A lone tyrosine on a loop is the only aromatic residue in this binding site on the anti-sigma factor antagonist from Fluviicola. The rest of the site is mostly helical, with aliphatic side chains set among polar ones, many of them lysines and arginines. The binder is a helical miniprotein of 92 residues.

Target sequence: MSTRFEITKSSNFVLVKISGRIISDEGLSDALDQIEKSVSADLKAVLCDCSKLEYCNSTGLNFFVRILTRARKTGLDCVLVNLQPTVKKLFEISKLNEIFSCFNSTEEVEAKFNKEK

Starting binder: SPEFRALNKAFRKMKRLLQKILRLKAEHPGMSPKEILDELEDEIEEVDKSFLEVFGDYVDPGHIKRVALSVASADPEEVKALRAAFMGEPSQ

Here is the predicted structure of the unmutated complex.
């Protein structure tokens, strides 16, 4: 089982699509490097699409915190969308949902950031 | 990188604290959440200080105490998920 990352850039976001299971450090450093190369101050957020993230342990939670820290150093927000119930519960119990902006859909995120225009 | 060293240290301390809470719950099922937090009061404060050094712009003091209470109060299904995530146990 492996984690896969698809990192793309749009007008407002670095979009990070995450699939599979995060249970080890394998591939995470490369994904963080690619995210860092994609962020710029003219963007509004790093958007993590978690719709295909089936499982996440403490290594995965640390990975999300590392994304958050990097995004906020450049002035960007870090938002999570479509957390599956198991991962969402882990965020809630650990109170990490209070550090991240979590949404039920990409449309909610776009509505929020389009309001600022 | 230097910015990730402080973050990794704070997260490692939080992980160890949560592991201790989960062990106390398993080894002492009669301990209430309050008793567990009282037992670990000094460590909760130490971890909270480390967490604030990294996340002080984003969270208020006492964030780690709220996390500890949440874990100490977790029901059996939540405990199973937490043990899998923080202790490497299979979720079944």
């Amino acid at each position: 089982m492996s984690t896969r990352f698809e990192i793309t850039k749009s007008s407002n976001f670095v979009l990070v699509k995450i699939s599979g299971r995060i249970i080890s450090d394998e591939g995470l450093s490369d994904a963080l490097d690619q995210i860092e190369k994609s962020v710029s101050a003219d963007l509004k957020a790093v958007l993590c699409d978690c719709s295909k993230l089936e499982y996440c342990n403490s290594t995965g939670l640390n990975f999300f915190v590392r994304i958050l820290t990097r995004a906020r150093k450049t002035g960007l927000d870090c938002v999570l969308v479509n957390l599956q119930p198991t991962v969402k519960k882990l965020f809630e119990i650990s109170k990490l949902n209070e550090i991240f902006s979590c949404f039920n859909s990409t449309e909610e995120v776009e509505a929020k950031f389009n309001k600022e225009k | 990188s230097p910015e990730f060293r402080a973050l990794n240290k704070a997260f490692r301390k939080m992980k160890r604290l949560l592991q201790k809470i989960l062990r106390l719950k398993a080894e002492h099922p009669g301990m209430s959440p309050k008793e567990i937090l009282d037992e670990l009061e000094d460590e909760i404060e130490e971890v909270d200080k480390s967490f604030l050094e990294v996340f002080g712009d984003y969270v208020d003091p006492g964030h780690i105490k709220r996390v500890a209470l949440s874990v100490a109060s977790a029901d059996p299904e939540e405990v199973k998920a937490l043990r899998a995530a923080f202790m490497g146990e299979p979720s079944q």

All the structures and binding effects described here are computed predictions, and none has been measured. Each round mutates the template, meaning the best design so far, and is compared with it.

## Round 1: A81L

Ala81, on the binder's fourth helix, has no lasting contact with the target. With A81L the design ranks higher and becomes the template. The leucine lies against target Lys89 and Leu90, probably covering nonpolar surface that a methyl group cannot reach. Lysine suits such packing because its charge sits at the end of a hydrocarbon chain.

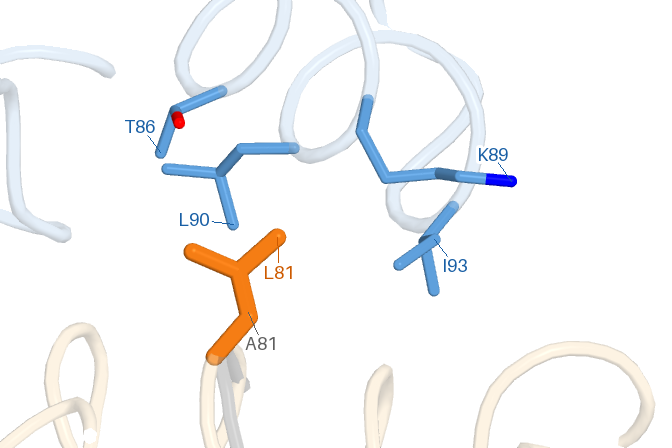
A81L near target Thr86, Lys89, Leu90 and Ile93, with the old side chain gray, the new one orange and target residues blue. Dashes in these pictures mark polar contacts in a single prediction; the text goes by what most predictions agree on, which may be fewer bonds.

## Round 2: E3M

E3M replaces a glutamate in the binder's opening loop that forms salt bridges with target Arg70 and Lys73. The variant ranks about level, so the template stays. Methionine only grazes target Thr69. The lost bridges seem to be worth little, as is common where water competes for the charges.

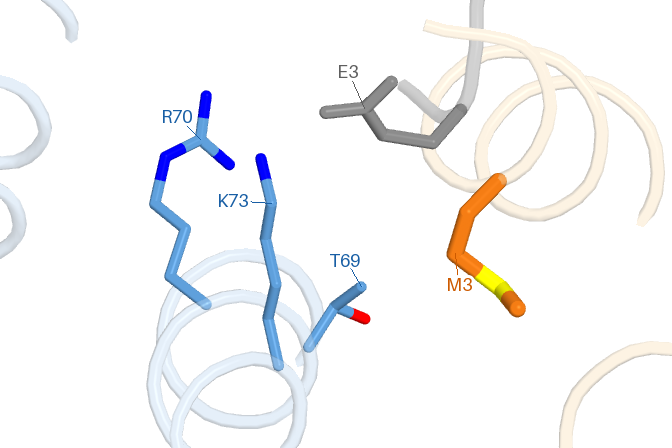
E3M beside target Thr69, Arg70 and Lys73.

## Round 3: S70M

On the third helix, binder Ser70 rests against target Ile93 and hydrogen-bonds to its backbone. S70M comes out behind in the prediction. Methionine touches target Ile93 and Lys95 but gives up the hydrogen bond, and binder Phe86 loses target Leu61. The added packing apparently cannot replace a small, well-placed hydroxyl.

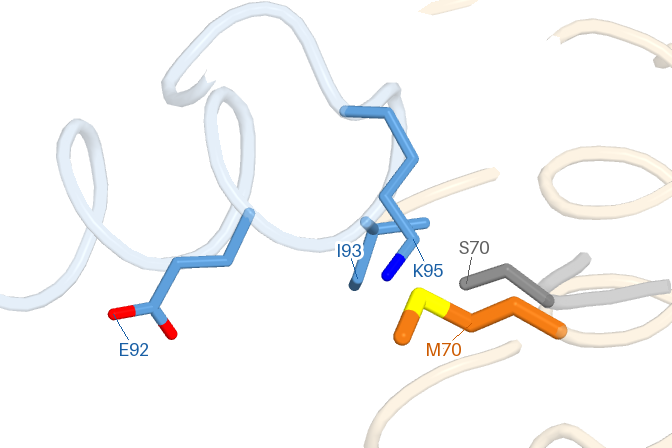
S70M with target Glu92, Ile93 and Lys95.

## Round 4: F11G

F11G removes a ring on the first helix that contacts target Ser58, Leu61 and Asn62. The ranking hardly moves, and the template is kept. Glycine makes no consistent contact, and binder Val59 parts from target Ile99. Despite its place at the interface, the phenylalanine appears to contribute little.

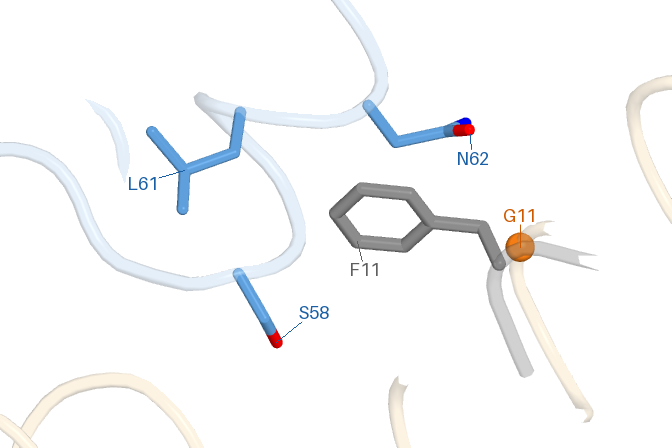
F11G opposite target Ser58, Leu61 and Asn62.

## Round 5: F11W

F11W enlarges the same ring beside target Ser58, Leu61 and Asn62. This variant is superior by the score and is carried forward. Tryptophan keeps target Leu61 and Asn62 and reaches Val65 and Leu96, while binder Lys15 settles against target Ser58. Together with the glycine result, this suggests that the gain comes from hydrophobic surface beyond phenylalanine's reach.

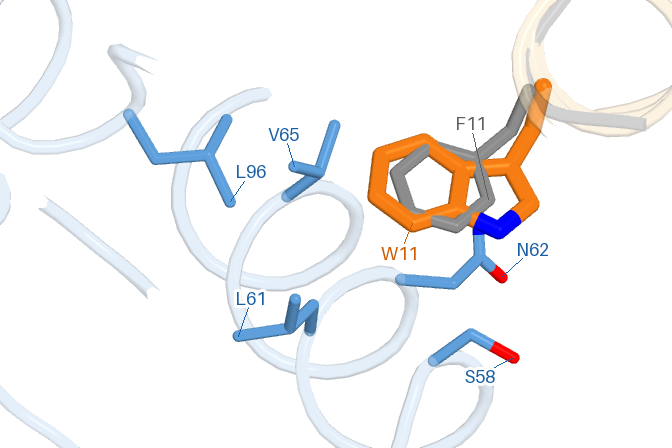
F11W among target Ser58, Leu61, Asn62, Val65 and Leu96.

## Round 6: V71L

Binder Val71, on the third helix, only brushes target Ile93. V71L ranks lower. Leucine makes fuller contact with that isoleucine, but binder Glu78 stops packing against target Lys89. The longer side chain may disturb its neighbours, so a new contact need not be a net gain.

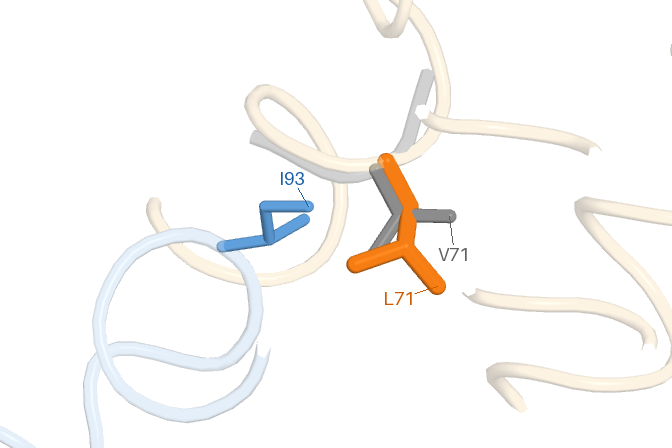
V71L next to target Ile93.

## Round 7: L7P and S70F

L7P replaces a first-helix leucine lying against target Val65 and Arg66, and S70F replaces the serine bonded to the backbone of target Ile93. The pair ranks far lower, and the complex cannot be modelled reliably. Proline may disrupt the helix, while phenylalanine adds bulk and has no hydroxyl. Either or both could be responsible.

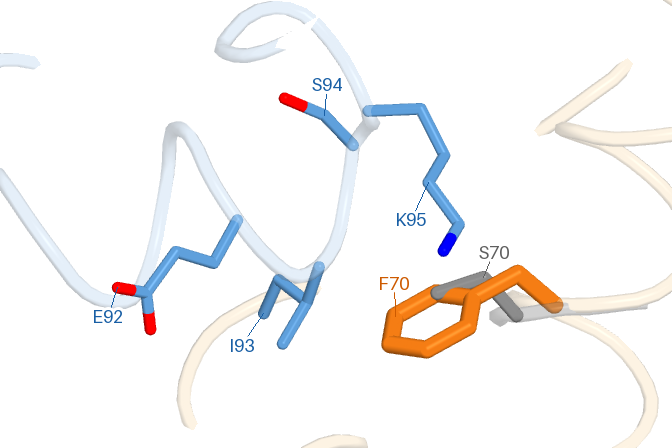
S70F near target Glu92, Ile93, Ser94 and Lys95.

## Round 8: F55Y

F55Y adds a hydroxyl to a second-helix ring that rests on target Val65. The result is inferior by the score. Tyrosine keeps that contact, and binder Trp11 and Tyr58 gain others, but binder Lys15 loses target Ser58 and binder Phe51 loses target Ile99. A polar tip may fit poorly here and shift the surrounding packing.

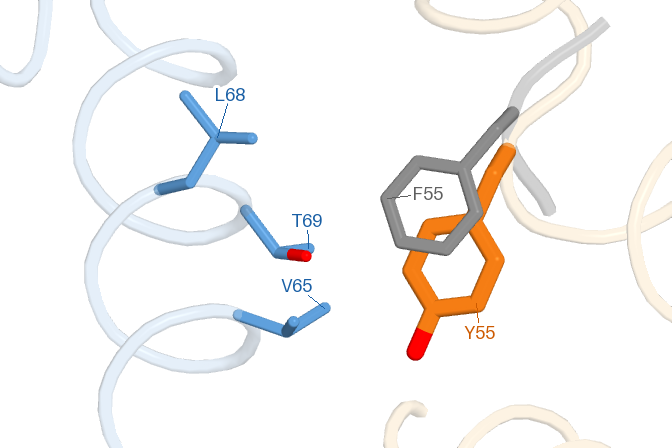
F55Y with target Val65, Leu68 and Thr69.

## Round 9: F4I and L82Y

F4I alters a loop residue touching target Thr69 and Arg70, and L82Y alters a fourth-helix residue touching target Ile93. Together they come out far behind in the prediction. Isoleucine scarcely reaches target Arg70, tyrosine contacts target Leu90 and Ile93, and binder Phe86 loses target Leu61. Crowding by the tyrosine is plausible, but this round cannot separate the two mutations.

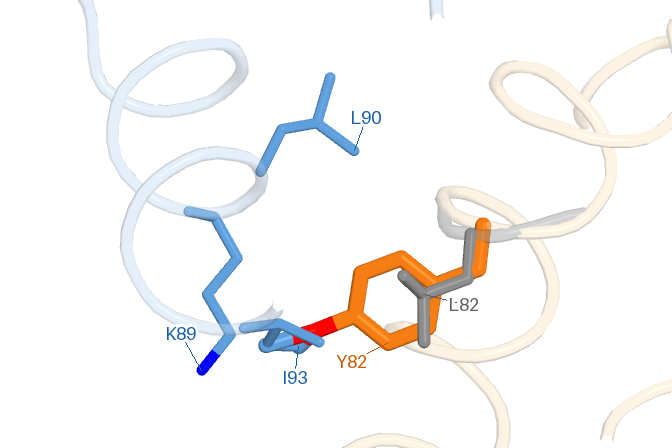
L82Y beside target Lys89, Leu90 and Ile93.

## Round 10: K15A

From the first helix, binder Lys15 leans on target Ser58 and hydrogen-bonds to it. With K15A the design ranks lower. Alanine makes only glancing contact, and a backbone hydrogen bond from binder Ala85 to the same serine also disappears. Binder Trp11 gains a bond there, evidently too little to repair the polar network.

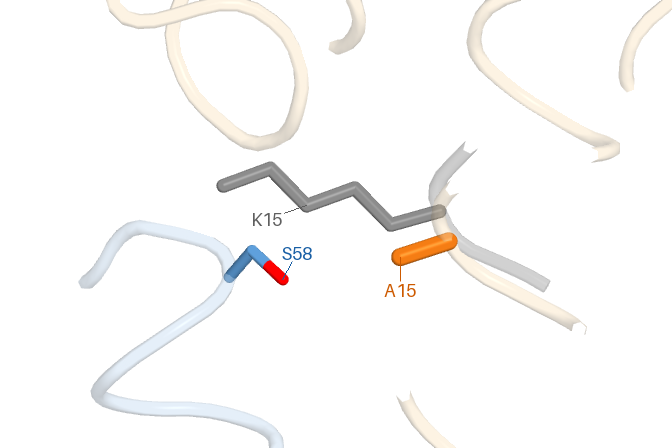
K15A next to target Ser58.

## Round 11: H63F

Binder His63, on the third helix, sits just within reach of target Lys95, Glu98 and Ile99. H63F ranks far higher and gives the new template. Phenylalanine packs against target Lys95 and Ile99, while binder Phe51 loses that isoleucine and binder Tyr58 gains target Leu68. A nonpolar ring probably covers the isoleucine and the lysine's stem better than polar histidine does.

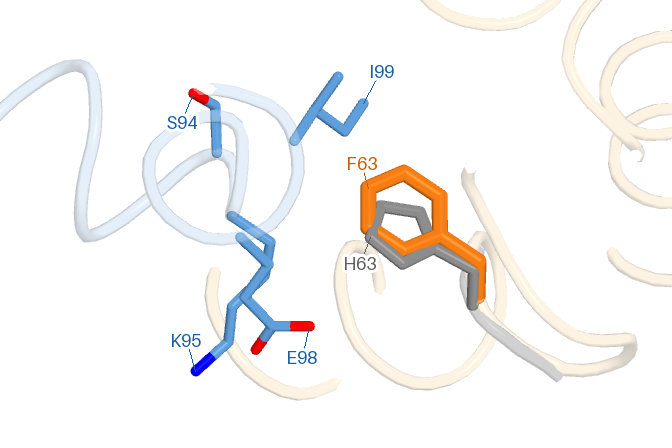
H63F among target Ser94, Lys95, Glu98 and Ile99.

## Round 12: F4E

F4E puts an acid in place of the loop phenylalanine lying on target Thr69 and Arg70. The prediction is roughly a tie, leaving the template unchanged. Glutamate forms salt bridges with target Arg66 and Arg70, which seem only to offset the packing given up.

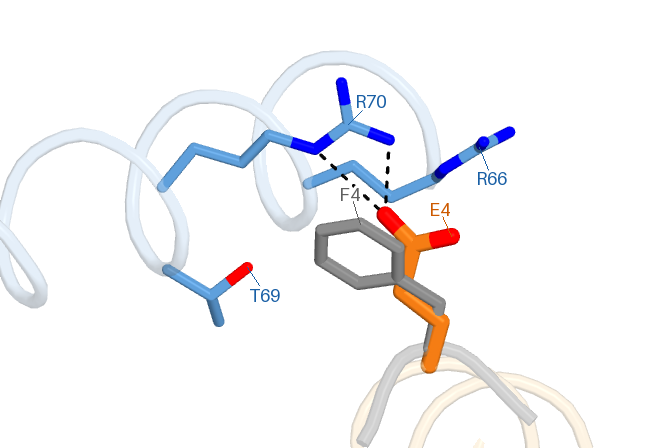
F4E with target Arg66, Thr69 and Arg70.

## Round 13: F63E

F63E swaps the ring against target Lys95 and Ile99 for a carboxylate. The variant is far inferior by the score, and its placement on the target is too uncertain to read contacts from. Even with a lysine nearby, a charge is probably a poor substitute for hydrophobic cover.

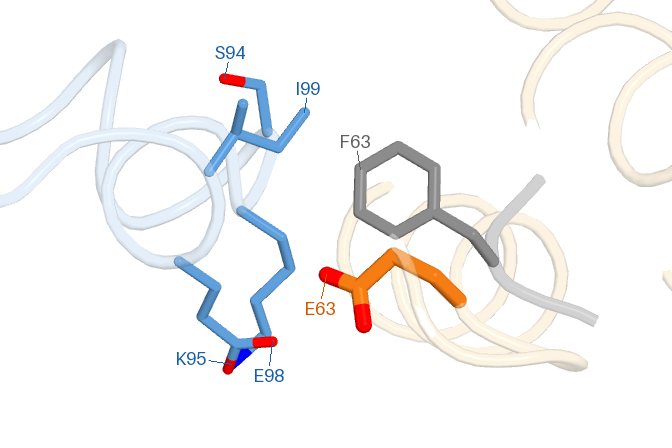
F63E near target Ser94, Lys95, Glu98 and Ile99.

## Round 14: L81K

L81K brings a positive charge to the position packed against target Lys89 and Leu90. It ranks far lower. The new lysine hardly meets either residue, so lost packing is a likely cause, perhaps compounded by repulsion from target Lys89.

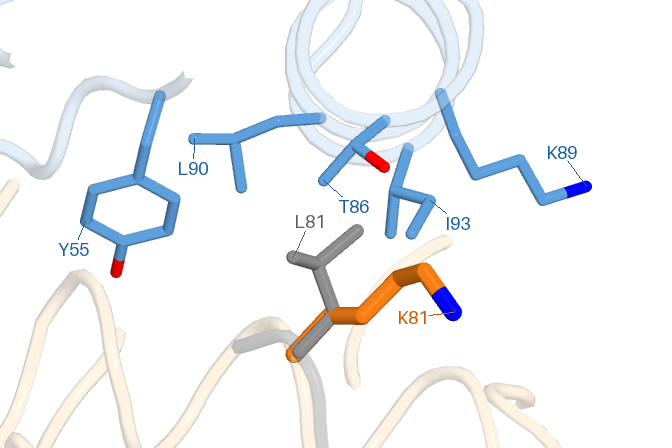
L81K among target Tyr55, Thr86, Lys89, Leu90 and Ile93.

## Round 15: S91P

In the binder's tail, Ser91 lies against the site's tyrosine, target Tyr55. S91P comes out about even and is not adopted. Proline makes the same contact, which suggests that the serine hydroxyl matters little here.

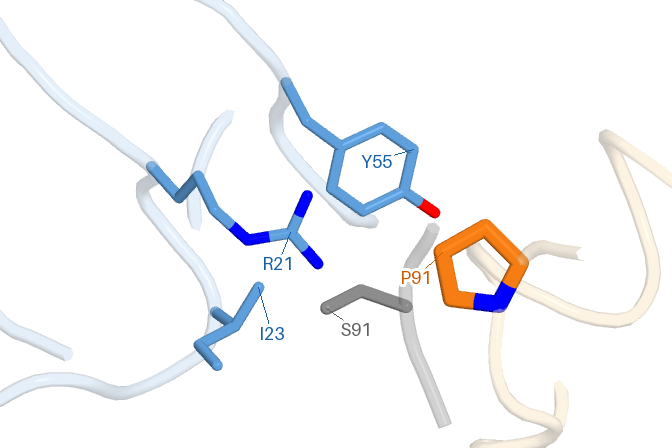
S91P beside target Arg21, Ile23 and Tyr55.

## Round 16: L81D

L81D gives a negative charge to the position facing target Lys89 and Leu90. The design falls far behind in the prediction. Aspartate holds no stable contact, even with the lysine. Since both charges fare badly and alanine trails leucine, this position appears to need nonpolar bulk.

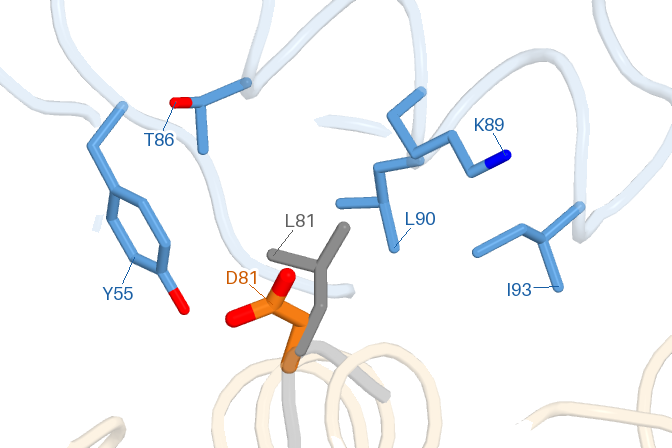
L81D with target Tyr55, Thr86, Lys89, Leu90 and Ile93.

## Round 17: F55L and F63Y

F55L shrinks the residue resting on target Val65, and F63Y adds a hydroxyl to the ring against target Lys95 and Ile99. The pair comes out ahead in the prediction and becomes the template. Both residues keep their packing partners, and the tyrosine also hydrogen-bonds to the backbone of target Ser94 and Lys95.

Elsewhere, binder Asn8 gains a hydrogen bond to target Asn62, binder Phe4 meets target Arg66, binder Glu3 switches from target Lys73 to Arg70, and binder Lys15 loses its bond to target Ser58. The tyrosine's new bonds could explain the gain, but neither mutation is tested alone.

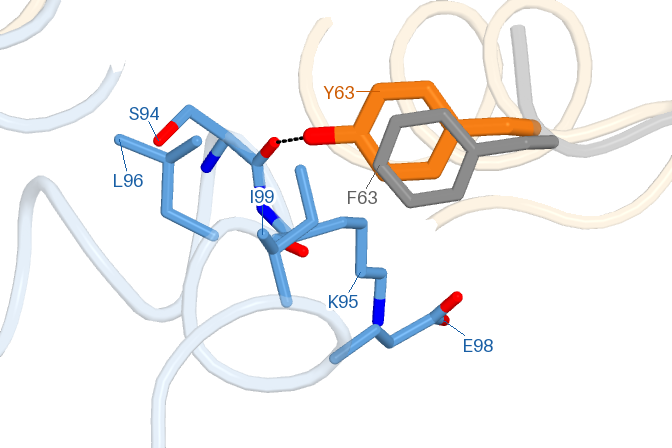
F63Y among target Ser94, Lys95, Leu96, Glu98 and Ile99.

## Round 18: V67H

Binder Val67, on the third helix, fits against target Ser94 and Lys95. V67H is inferior by the score. Histidine keeps only the serine contact, and binder Tyr63 loses its bond to the backbone of target Lys95. The larger, polar ring may unsettle the tyrosine one helical turn away.

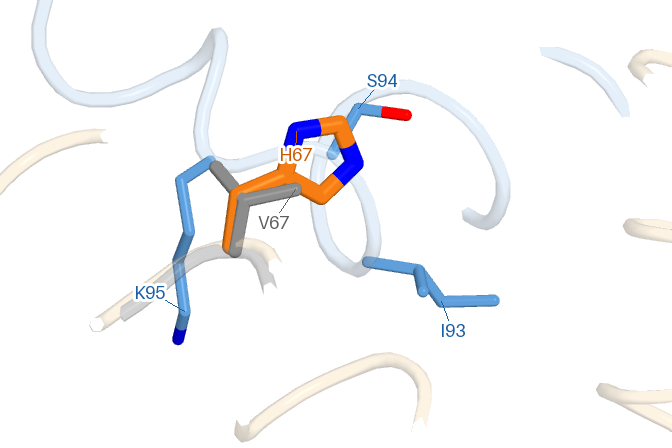
V67H opposite target Ile93, Ser94 and Lys95.

## Round 19: R66Y

The binder's own Arg66, also on the third helix, forms a salt bridge with target Glu98. R66Y ranks far lower. Tyrosine contacts target Lys95 and Glu98 and hydrogen-bonds to the latter. Other contacts appear too, but binder Leu81 loses target Leu90. The cost may lie in the missing charge pair, that lost packing, or both.

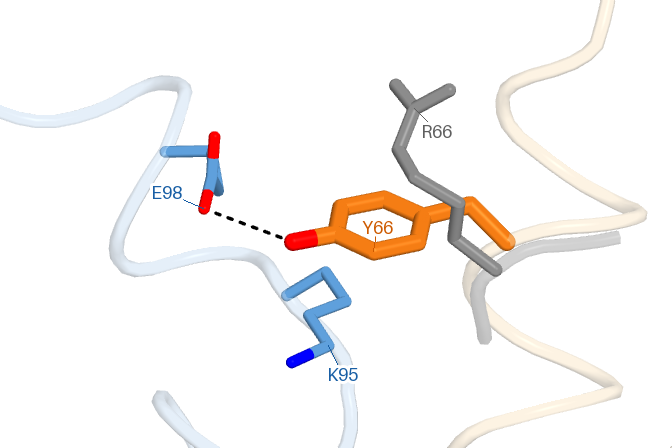
R66Y beside target Lys95 and Glu98.

## The final design

The best design overall is the template from round 17, which ranks far higher than the start and has a confidently predicted interface. Relative to the start, it carries F11W, F55L, H63Y and A81L.

Final binder: SPEFRALNKAWRKMKRLLQKILRLKAEHPGMSPKEILDELEDEIEEVDKSFLEVLGDYVDPGYIKRVALSVASADPEEVKLLRAAFMGEPSQ

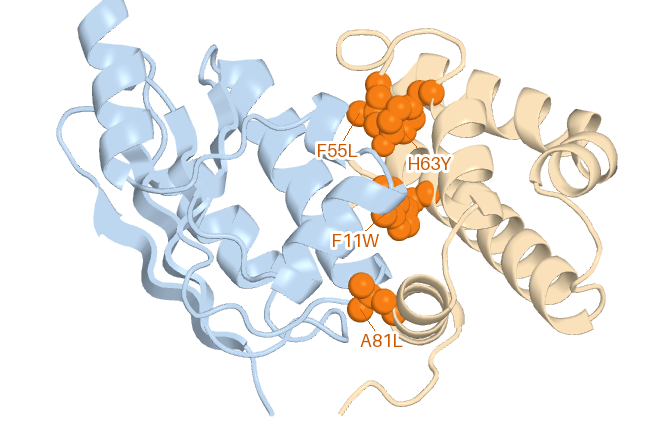
The final complex, with the target pale blue, the binder pale orange and side chains that differ from the start as orange spheres.

## What this target wants

The predictions favor hydrophobic cover from three binder positions: tryptophan at 11 over target Leu61 and Val65, phenylalanine or tyrosine at 63 against target Lys95 and Ile99, and leucine at 81 against target Lys89 and Leu90. At binder position 55 they favor a nonpolar residue, though leucine is seen only alongside Tyr63.

Among the binder's polar residues, they favor Ser70 at the backbone of target Ile93 and Arg66 opposite target Glu98. Lysine is preferred to alanine at binder position 15, although its hydrogen bond is absent from the final model. Loop positions 3, 4 and 91 each tolerate the single mutation tried.

The predictions disfavor either charge at binder position 81, an acid at 63, and the larger side chains tried at 67, 70 and 71. Target Lys89 and Lys95 may look like invitations for an acid, but from positions 81 and 63 they are predicted to be better met with packing.